Client: A tryptophan stands out on a helical face of my target, a YdhG-like domain-containing protein, with acidic residues nearby.

The target sequence is: MDSLADFFKNINDDDQRKQLHDVLDWITERFPHLRLALVNESPMFTDHKTDIIEFNATEGGIVLISKSKGFEQFKDDISAAGYLKTKDSITIPWQKEIDYGLLDEIIAWQVQMNSNTESYWR

My starting minibinder is: MPDLPEVTEASLRKMSPRQIRKRKEIAEEILDAQRQQGTSSPEDVALWARKAEAYQKYDERLERQ

Modelled complex:
């Protein structure tokens, strides 16, 4: 069976594994109502069956993935932090510090706007 | 439990005026949603209120320069 433990076992670098593990732990403590589970081989935080944010590890860094519009709103902040952005992803290079203030705003936005019935589906 | 990620003067100094204004708008949207939904802790609501105020005050200081 695939599990979060198996996911982390596949990250060969000890420092990279710890860095990603620490980020996921931080999110779990900061947003205790979110559930963390393995979805399509990647850690996913969900809120009442809504996908909030997915994490992965690549050679280039930690990859955050979300289909919501939240990342676009933060594009100037993402660029200033030295992170790489696509439409649906942010890559935090392994040598860059994690900007937890920015991460909090991104995740809080996603949580609050997905709970909003005006513009989001269920 | 991690310390709440407060807005600091050091972080504000690293942001452009456009970043500050966008951060303020986002903080206000989050705060409005929290108050309408009522599912956030009082501590979290207070955090976002402090963030919105900090961004607003700094934005006003930049406009006066």
């Amino acid at each position: 069976m695939d599990s979060l433990a198996d996911f982390f076992k596949n990250i060969n670098d000890d420092d990279q594994r710890k860095q990603l593990h620490d980020v996921l732990d931080w999110i779990t403590e900061r947003f205790p109502h979110l559930r963390l589970a393995l979805v399509n081989e990647s850690p996913m935080f969900t809120d009442h069956k809504t996908d909030i944010i997915e994490f992965n590890a690549t050679e280039g860094g930690i990859v955050l993935i979300s289909k919501s519009k939240g990342f676009e709103q933060f594009k100037d902040d993402i660029s200033a932090a030295g992170y790489l952005k696509t439409k649906d992803s942010i890559t935090i290079p392994w040598q860059k510090e994690i900007d937890y203030g920015l991460l909090d705003e991104i995740i809080a936005w996603q949580v609050q706007m997905n709970s909003n019935t005006e513009s989001y589906w269920r | 439990m991690p310390d709440l990620p407060e807005v600091t003067e050091a972080s504000l100094r690293k942001m452009s005026p456009r970043q500050i204004r966008k951060r303020k708008e986002i903080a206000e949207e989050i705060l409005d949603a929290q108050r309408q939904q009522g599912t956030s802790s009082p501590e979290d609501v207070a955090l976002w209120a402090r963030k919105a105020e900090a961004y607003q005050k700094y934005d006003e200081r930049l406009e006066r320069q």

Consultant: The binder meets that face mainly through its second and third helices. Every structure and binding effect here is inferred by computation, not observed. Each candidate is compared with the best design so far, the reference.

Client: What happens with Pro2→Val in the binder's opening loop and Ile30→Ser in helix 2?

Consultant: The calculation strongly disfavors the pair. Pro2 rests against target Trp26 and Glu29, and Ile30 against target Ala108 and Trp109, but the candidate has no reliable pose. Small, polar serine probably covers that hydrophobic patch poorly, though either edit could be responsible.

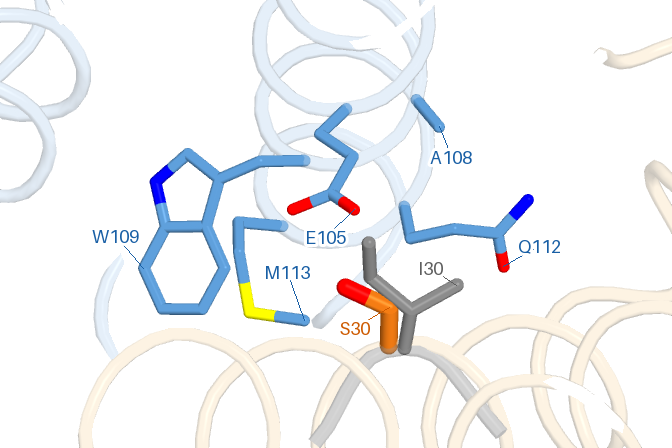
Ile30→Ser overlaid on the reference pose near target Ala108 and Trp109, with the old side chain gray, the new orange and target residues blue. Dashes in these pictures mark polar contacts in a single prediction; the description keeps to bonds found in a majority of the models.

Client: And Ala33→Leu, further along helix 2?

Consultant: It is disfavored. Alanine only grazes target Gln112 and Met113, while leucine packs against both and Asn116. However, binder Gln37 loses its hydrogen bond to the Gln112 backbone, so the bulk may disturb its neighbor.

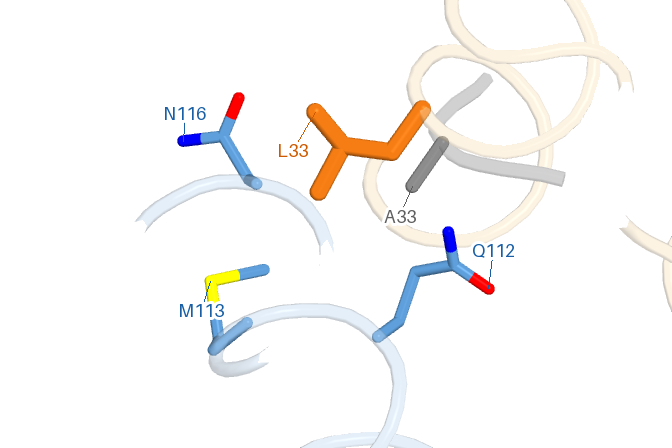
Ala33→Leu beside target Gln112, Met113 and Asn116.

Client: What about Lys22→Ala with Arg23→Tyr, in the same helix?

Consultant: Strongly disfavored. In the reference, Lys22 touches target Gln73 and Arg23 forms salt bridges with target Asp77 and Glu105. The candidate cannot be placed confidently, plausibly because it removes positive charge facing an acidic surface.

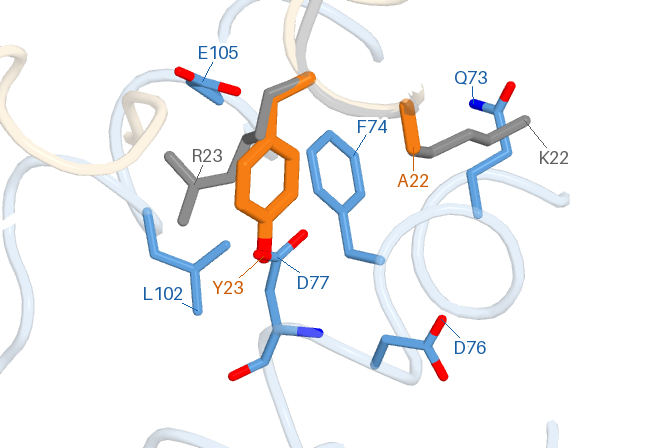
Lys22→Ala and Arg23→Tyr overlaid on the reference pose near target Gln73, Asp77 and Glu105.

Client: Suppose Arg23→His comes with Ala33→Gln?

Consultant: This too is heavily disfavored, and its binding mode is uncertain. Histidine is shorter than arginine and mostly neutral, so it is unlikely to bridge the target's acids. The glutamine's effect cannot be separated out.

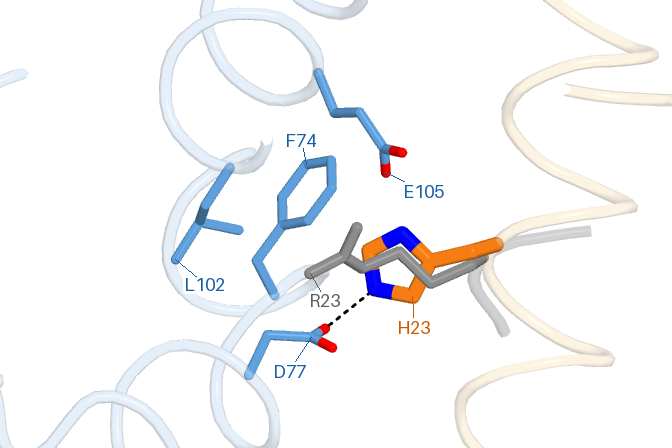
Arg23→His among target Phe74, Asp77, Leu102 and Glu105.

Client: How does Trp48→Lys fare, in helix 3?

Consultant: The calculation disfavors it by a wide margin. Tryptophan lies against target Glu105 and Ala108. Lysine instead forms a salt bridge with Glu105, while binder Arg23 loses its own bridge there and Ile30 leaves Ala108. A competing charge seems a poor trade for ring packing.

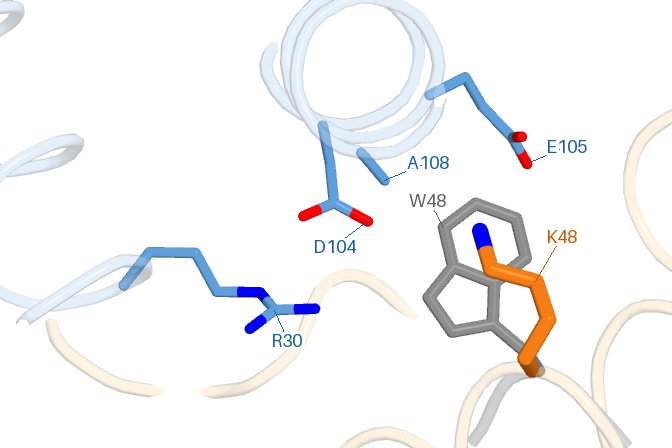
Trp48→Lys near target Asp104, Glu105 and Ala108.

Client: And Ile26→Thr with Ile30→Val, midway along helix 2?

Consultant: Together they are strongly disfavored. Threonine keeps target Phe74 and Trp109 but loses Gln73, and valine keeps Ala108 but loses Trp109. The smaller side chains probably fill the center of the interface less well.

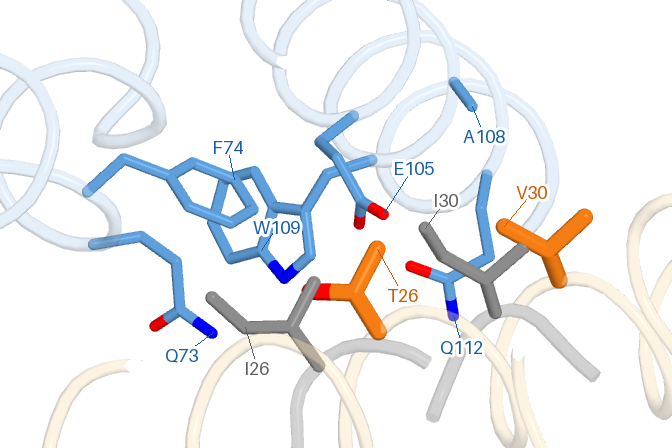
Ile26→Thr and Ile30→Val facing target Gln73, Phe74, Ala108 and Trp109.

Client: What of Lys22→Leu plus Ile26→Phe?

Consultant: That candidate is sharply disfavored, with no dependable pose. The original residues both touch target Gln73, and Ile26 also meets Phe74 and Trp109. A rigid ring may fit badly there, but the lost lysine could matter too.

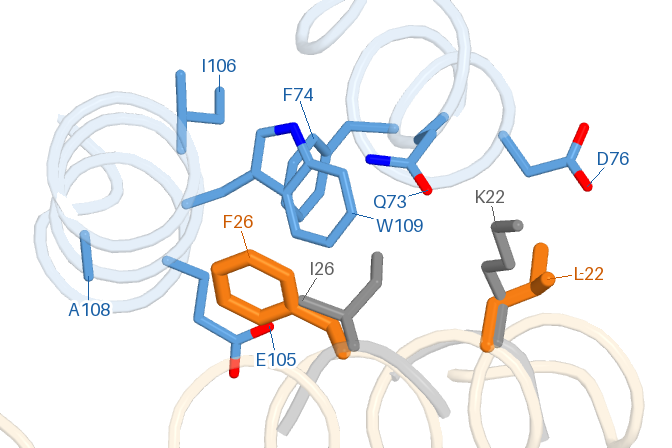
Lys22→Leu and Ile26→Phe overlaid on the reference pose near target Gln73, Phe74 and Trp109.

Client: How about Gln19→Asn and Arg23→Leu, early in helix 2?

Consultant: They are strongly disfavored, and no convincing complex emerges. Both original residues engage target Asp77, Gln19 through a hydrogen bond. Asparagine may fall short of it, and leucine cannot replace arginine's salt bridges.

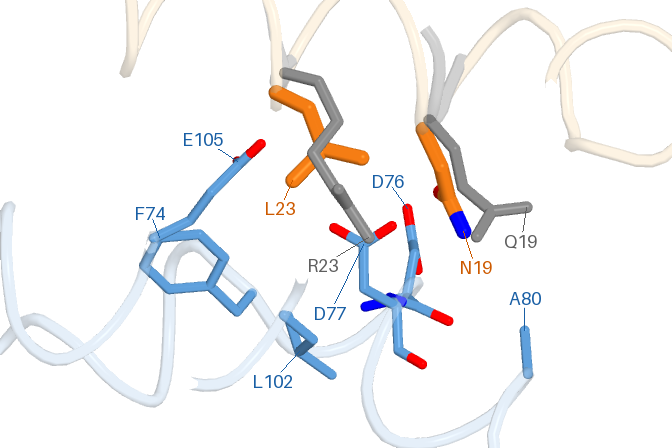
Gln19→Asn and Arg23→Leu overlaid on the reference pose near target Asp76, Asp77 and Glu105.

Client: What do Ala33→Ser and Gln37→Lys do, late in that helix?

Consultant: The calculation favors them, and this candidate becomes the reference. Where alanine hardly reached, serine packs against target Gln112 and Met113 and hydrogen bonds to Gln112's side chain and backbone. Lys37 keeps the bond glutamine made to that backbone, and binder Glu29 gains contact with Met113. Serine's compact hydroxyl is a plausible reason, although neither edit is tested alone.

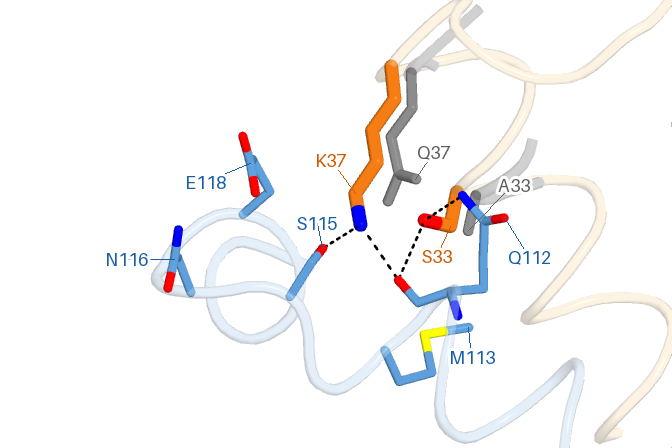
Ala33→Ser and Gln37→Lys near target Gln112, Met113 and Glu118.

Client: From there, what about Asp32→Met in helix 2 and Tyr55→Phe in helix 3?

Consultant: The pair is disfavored. Position 32 makes no lasting target contact either way. Tyr55 packs against and hydrogen bonds to target Glu105, which phenylalanine scarcely reaches, so the missing hydroxyl is the likelier cause.

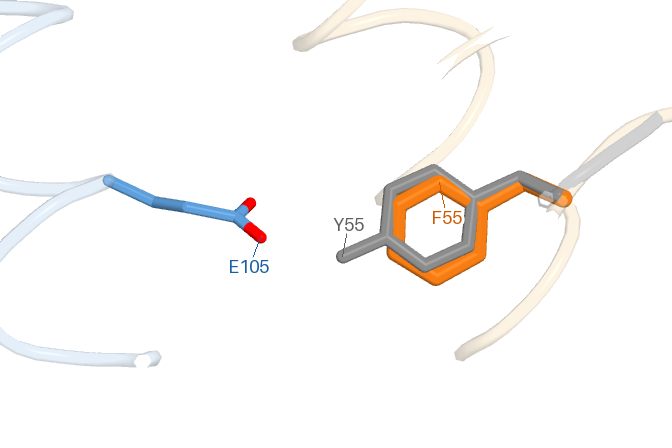
Tyr55→Phe beside target Glu105.

Client: And Ser33→Asp with Tyr55→His?

Consultant: These are disfavored by a large margin. Aspartate hydrogen bonds to target Gln112 and Asn116, but the bonds from binder positions 33 and 37 to the Gln112 backbone disappear. Histidine also loses tyrosine's bond to target Glu105. Both losses may contribute.

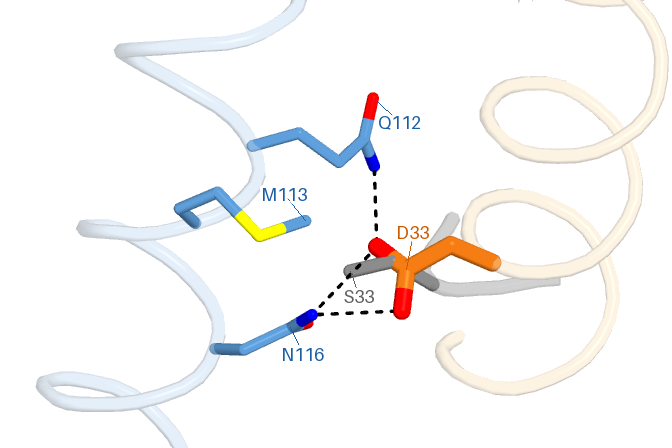
Ser33→Asp beside target Gln112, Met113 and Asn116.

Client: What does Ile26→Phe do by itself?

Consultant: The calculation strongly disfavors it. Isoleucine sits against target Phe74 and Trp109, whereas the ring leaves Phe74 and lies against Ala108, Trp109 and Gln112. Binder Glu29 also loses a hydrogen bond to Trp109. Shape appears to matter here beyond hydrophobicity.

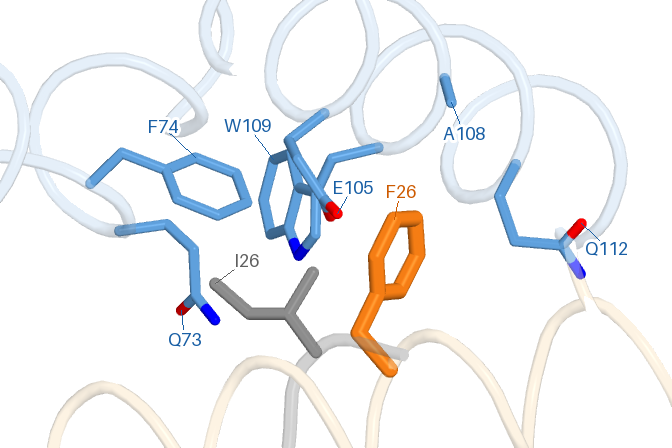
Ile26→Phe among target Phe74, Ala108, Trp109 and Gln112.

Client: How about Met1→Ser at the binder's tip, with Gln36→Arg in helix 2?

Consultant: This candidate is favored, so both edits join the reference. Neither position contacts the target steadily, before or after. Elsewhere, binder Ser33 loses its packing against Met113, and Arg18 approaches the like charge of target Lys75. The contacts do not explain the gain.

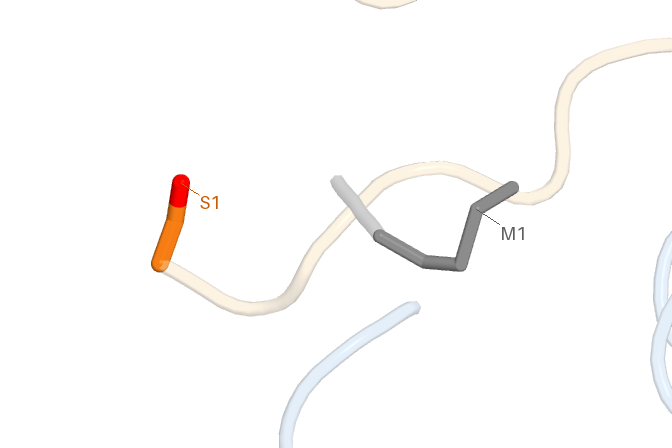
Met1→Ser, with the old binder overlaid on the new pose and no target residue close enough to draw.

Client: And Ile26→Val with Ile30→Gln?

Consultant: Disfavored. Valine keeps target Phe74 and touches Trp109. Glutamine adds hydrogen bonds to target Gln112 and the Ala108 backbone, but gives up Ile30's packing against Trp109, and binder Glu29 loses its bond to that tryptophan. The new polar contacts apparently do not compensate.

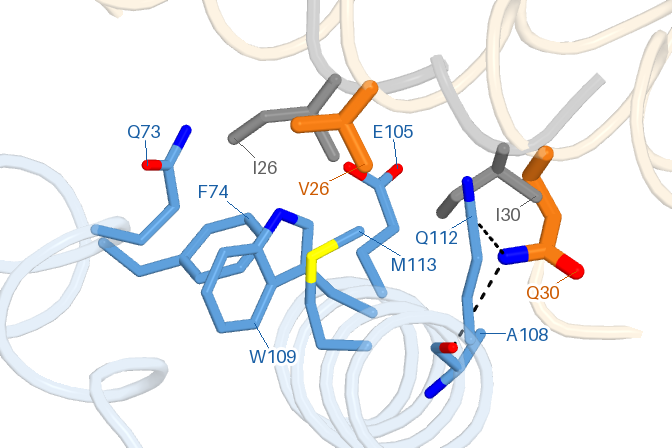
Ile26→Val and Ile30→Gln facing target Phe74, Ala108, Trp109 and Gln112.

Client: What happens with Arg23→Lys?

Consultant: The calculation disfavors it. Lysine retains the salt bridges to target Asp77 and Glu105 but no longer packs against Glu105. Binder Gln19 also loses its bond to Asp77, and Lys22 its contact with Gln73. Charge seems to be only part of what arginine supplies.

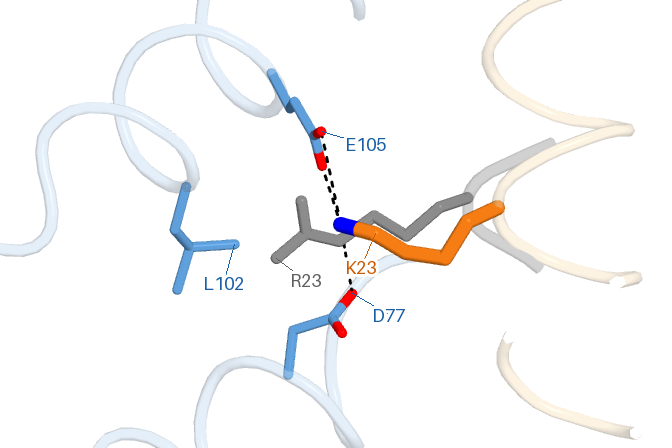
Arg23→Lys near target Asp77, Leu102 and Glu105.

Client: And with Trp48→Tyr?

Consultant: It is favored and carried into the reference. Tyrosine preserves the ring packing against target Glu105 and Ala108, and adds hydrogen bonds to the Asp104 side chain and the backbone of Asp104 and Glu105. That combination probably outweighs binder Ser33 losing its bond to the Gln112 backbone.

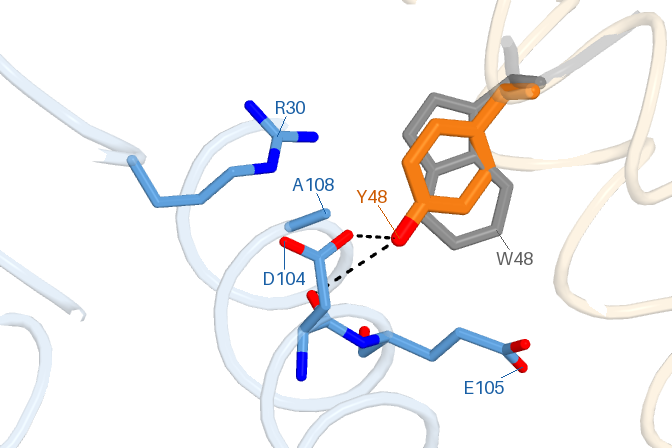
Trp48→Tyr near target Asp104, Glu105 and Ala108.

Client: What about its neighbor, Leu47→Glu?

Consultant: That edit is heavily disfavored. Leucine only brushes target Arg30 and Asp104, yet glutamate leaves no trustworthy pose. Repulsion from Asp104 is possible, as is lost packing within the binder.

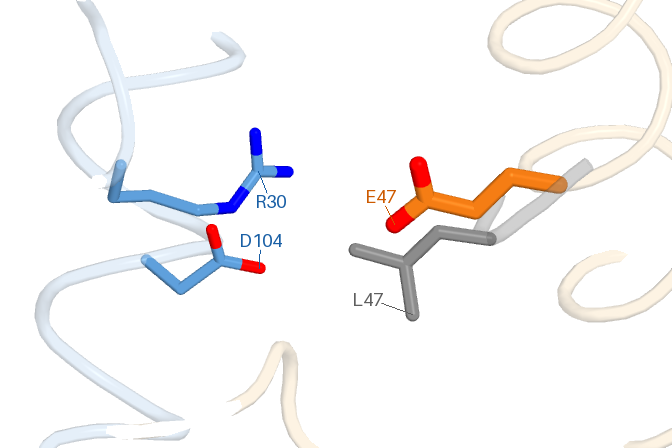
Leu47→Glu near target Arg30 and Asp104.

Client: How does Arg23→His fare alone?

Consultant: It is strongly disfavored by the calculation. Arginine now packs against target Phe74, Asp77 and Leu102 while bridging Asp77 and Glu105. With histidine the binder has no confident placement, presumably because both reach and charge are lost.

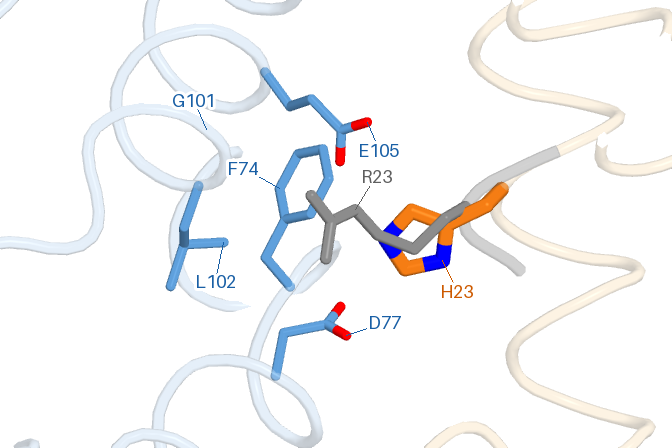
Arg23→His near target Phe74, Asp77, Leu102 and Glu105.

Client: Which design comes out best overall?

Consultant: The one carrying Met1→Ser, Ala33→Ser, Gln36→Arg, Gln37→Lys and Trp48→Tyr. It is strongly favored over the start, and its interface is predicted with confidence.

Its sequence is: SPDLPEVTEASLRKMSPRQIRKRKEIAEEILDSQRRKGTSSPEDVALYARKAEAYQKYDERLERQ

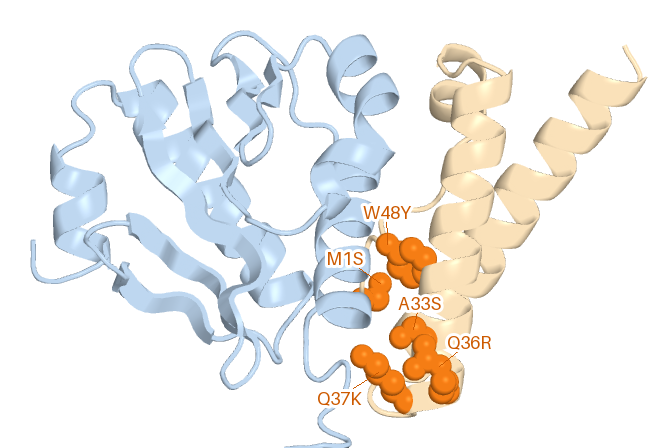
The whole final complex, with the target pale blue, the binder pale orange and side chains that differ from the start as orange spheres.

Client: So what does this target want from a binder?

Consultant: At the center, the predictions favor isoleucines at binder positions 26 and 30, covering target Phe74, Ala108 and Trp109. Beside them, they favor Arg23 spanning target Asp77 and Glu105, with binder Lys51 and Tyr55 also engaging Glu105. Position 48 does best with a ring that also hydrogen bonds, as tyrosine does. Around target Gln112, the preferred arrangement is a small polar residue at 33, with Lys37 bonding to the target backbone.

The predictions argue against replacing Arg23, even with lysine, and against making the central isoleucines smaller or polar, or position 26 aromatic. They also disfavor leucine at 33, glutamate at 47 and lysine at 48. An added contact is not enough if it displaces the packing and hydrogen bonds already there.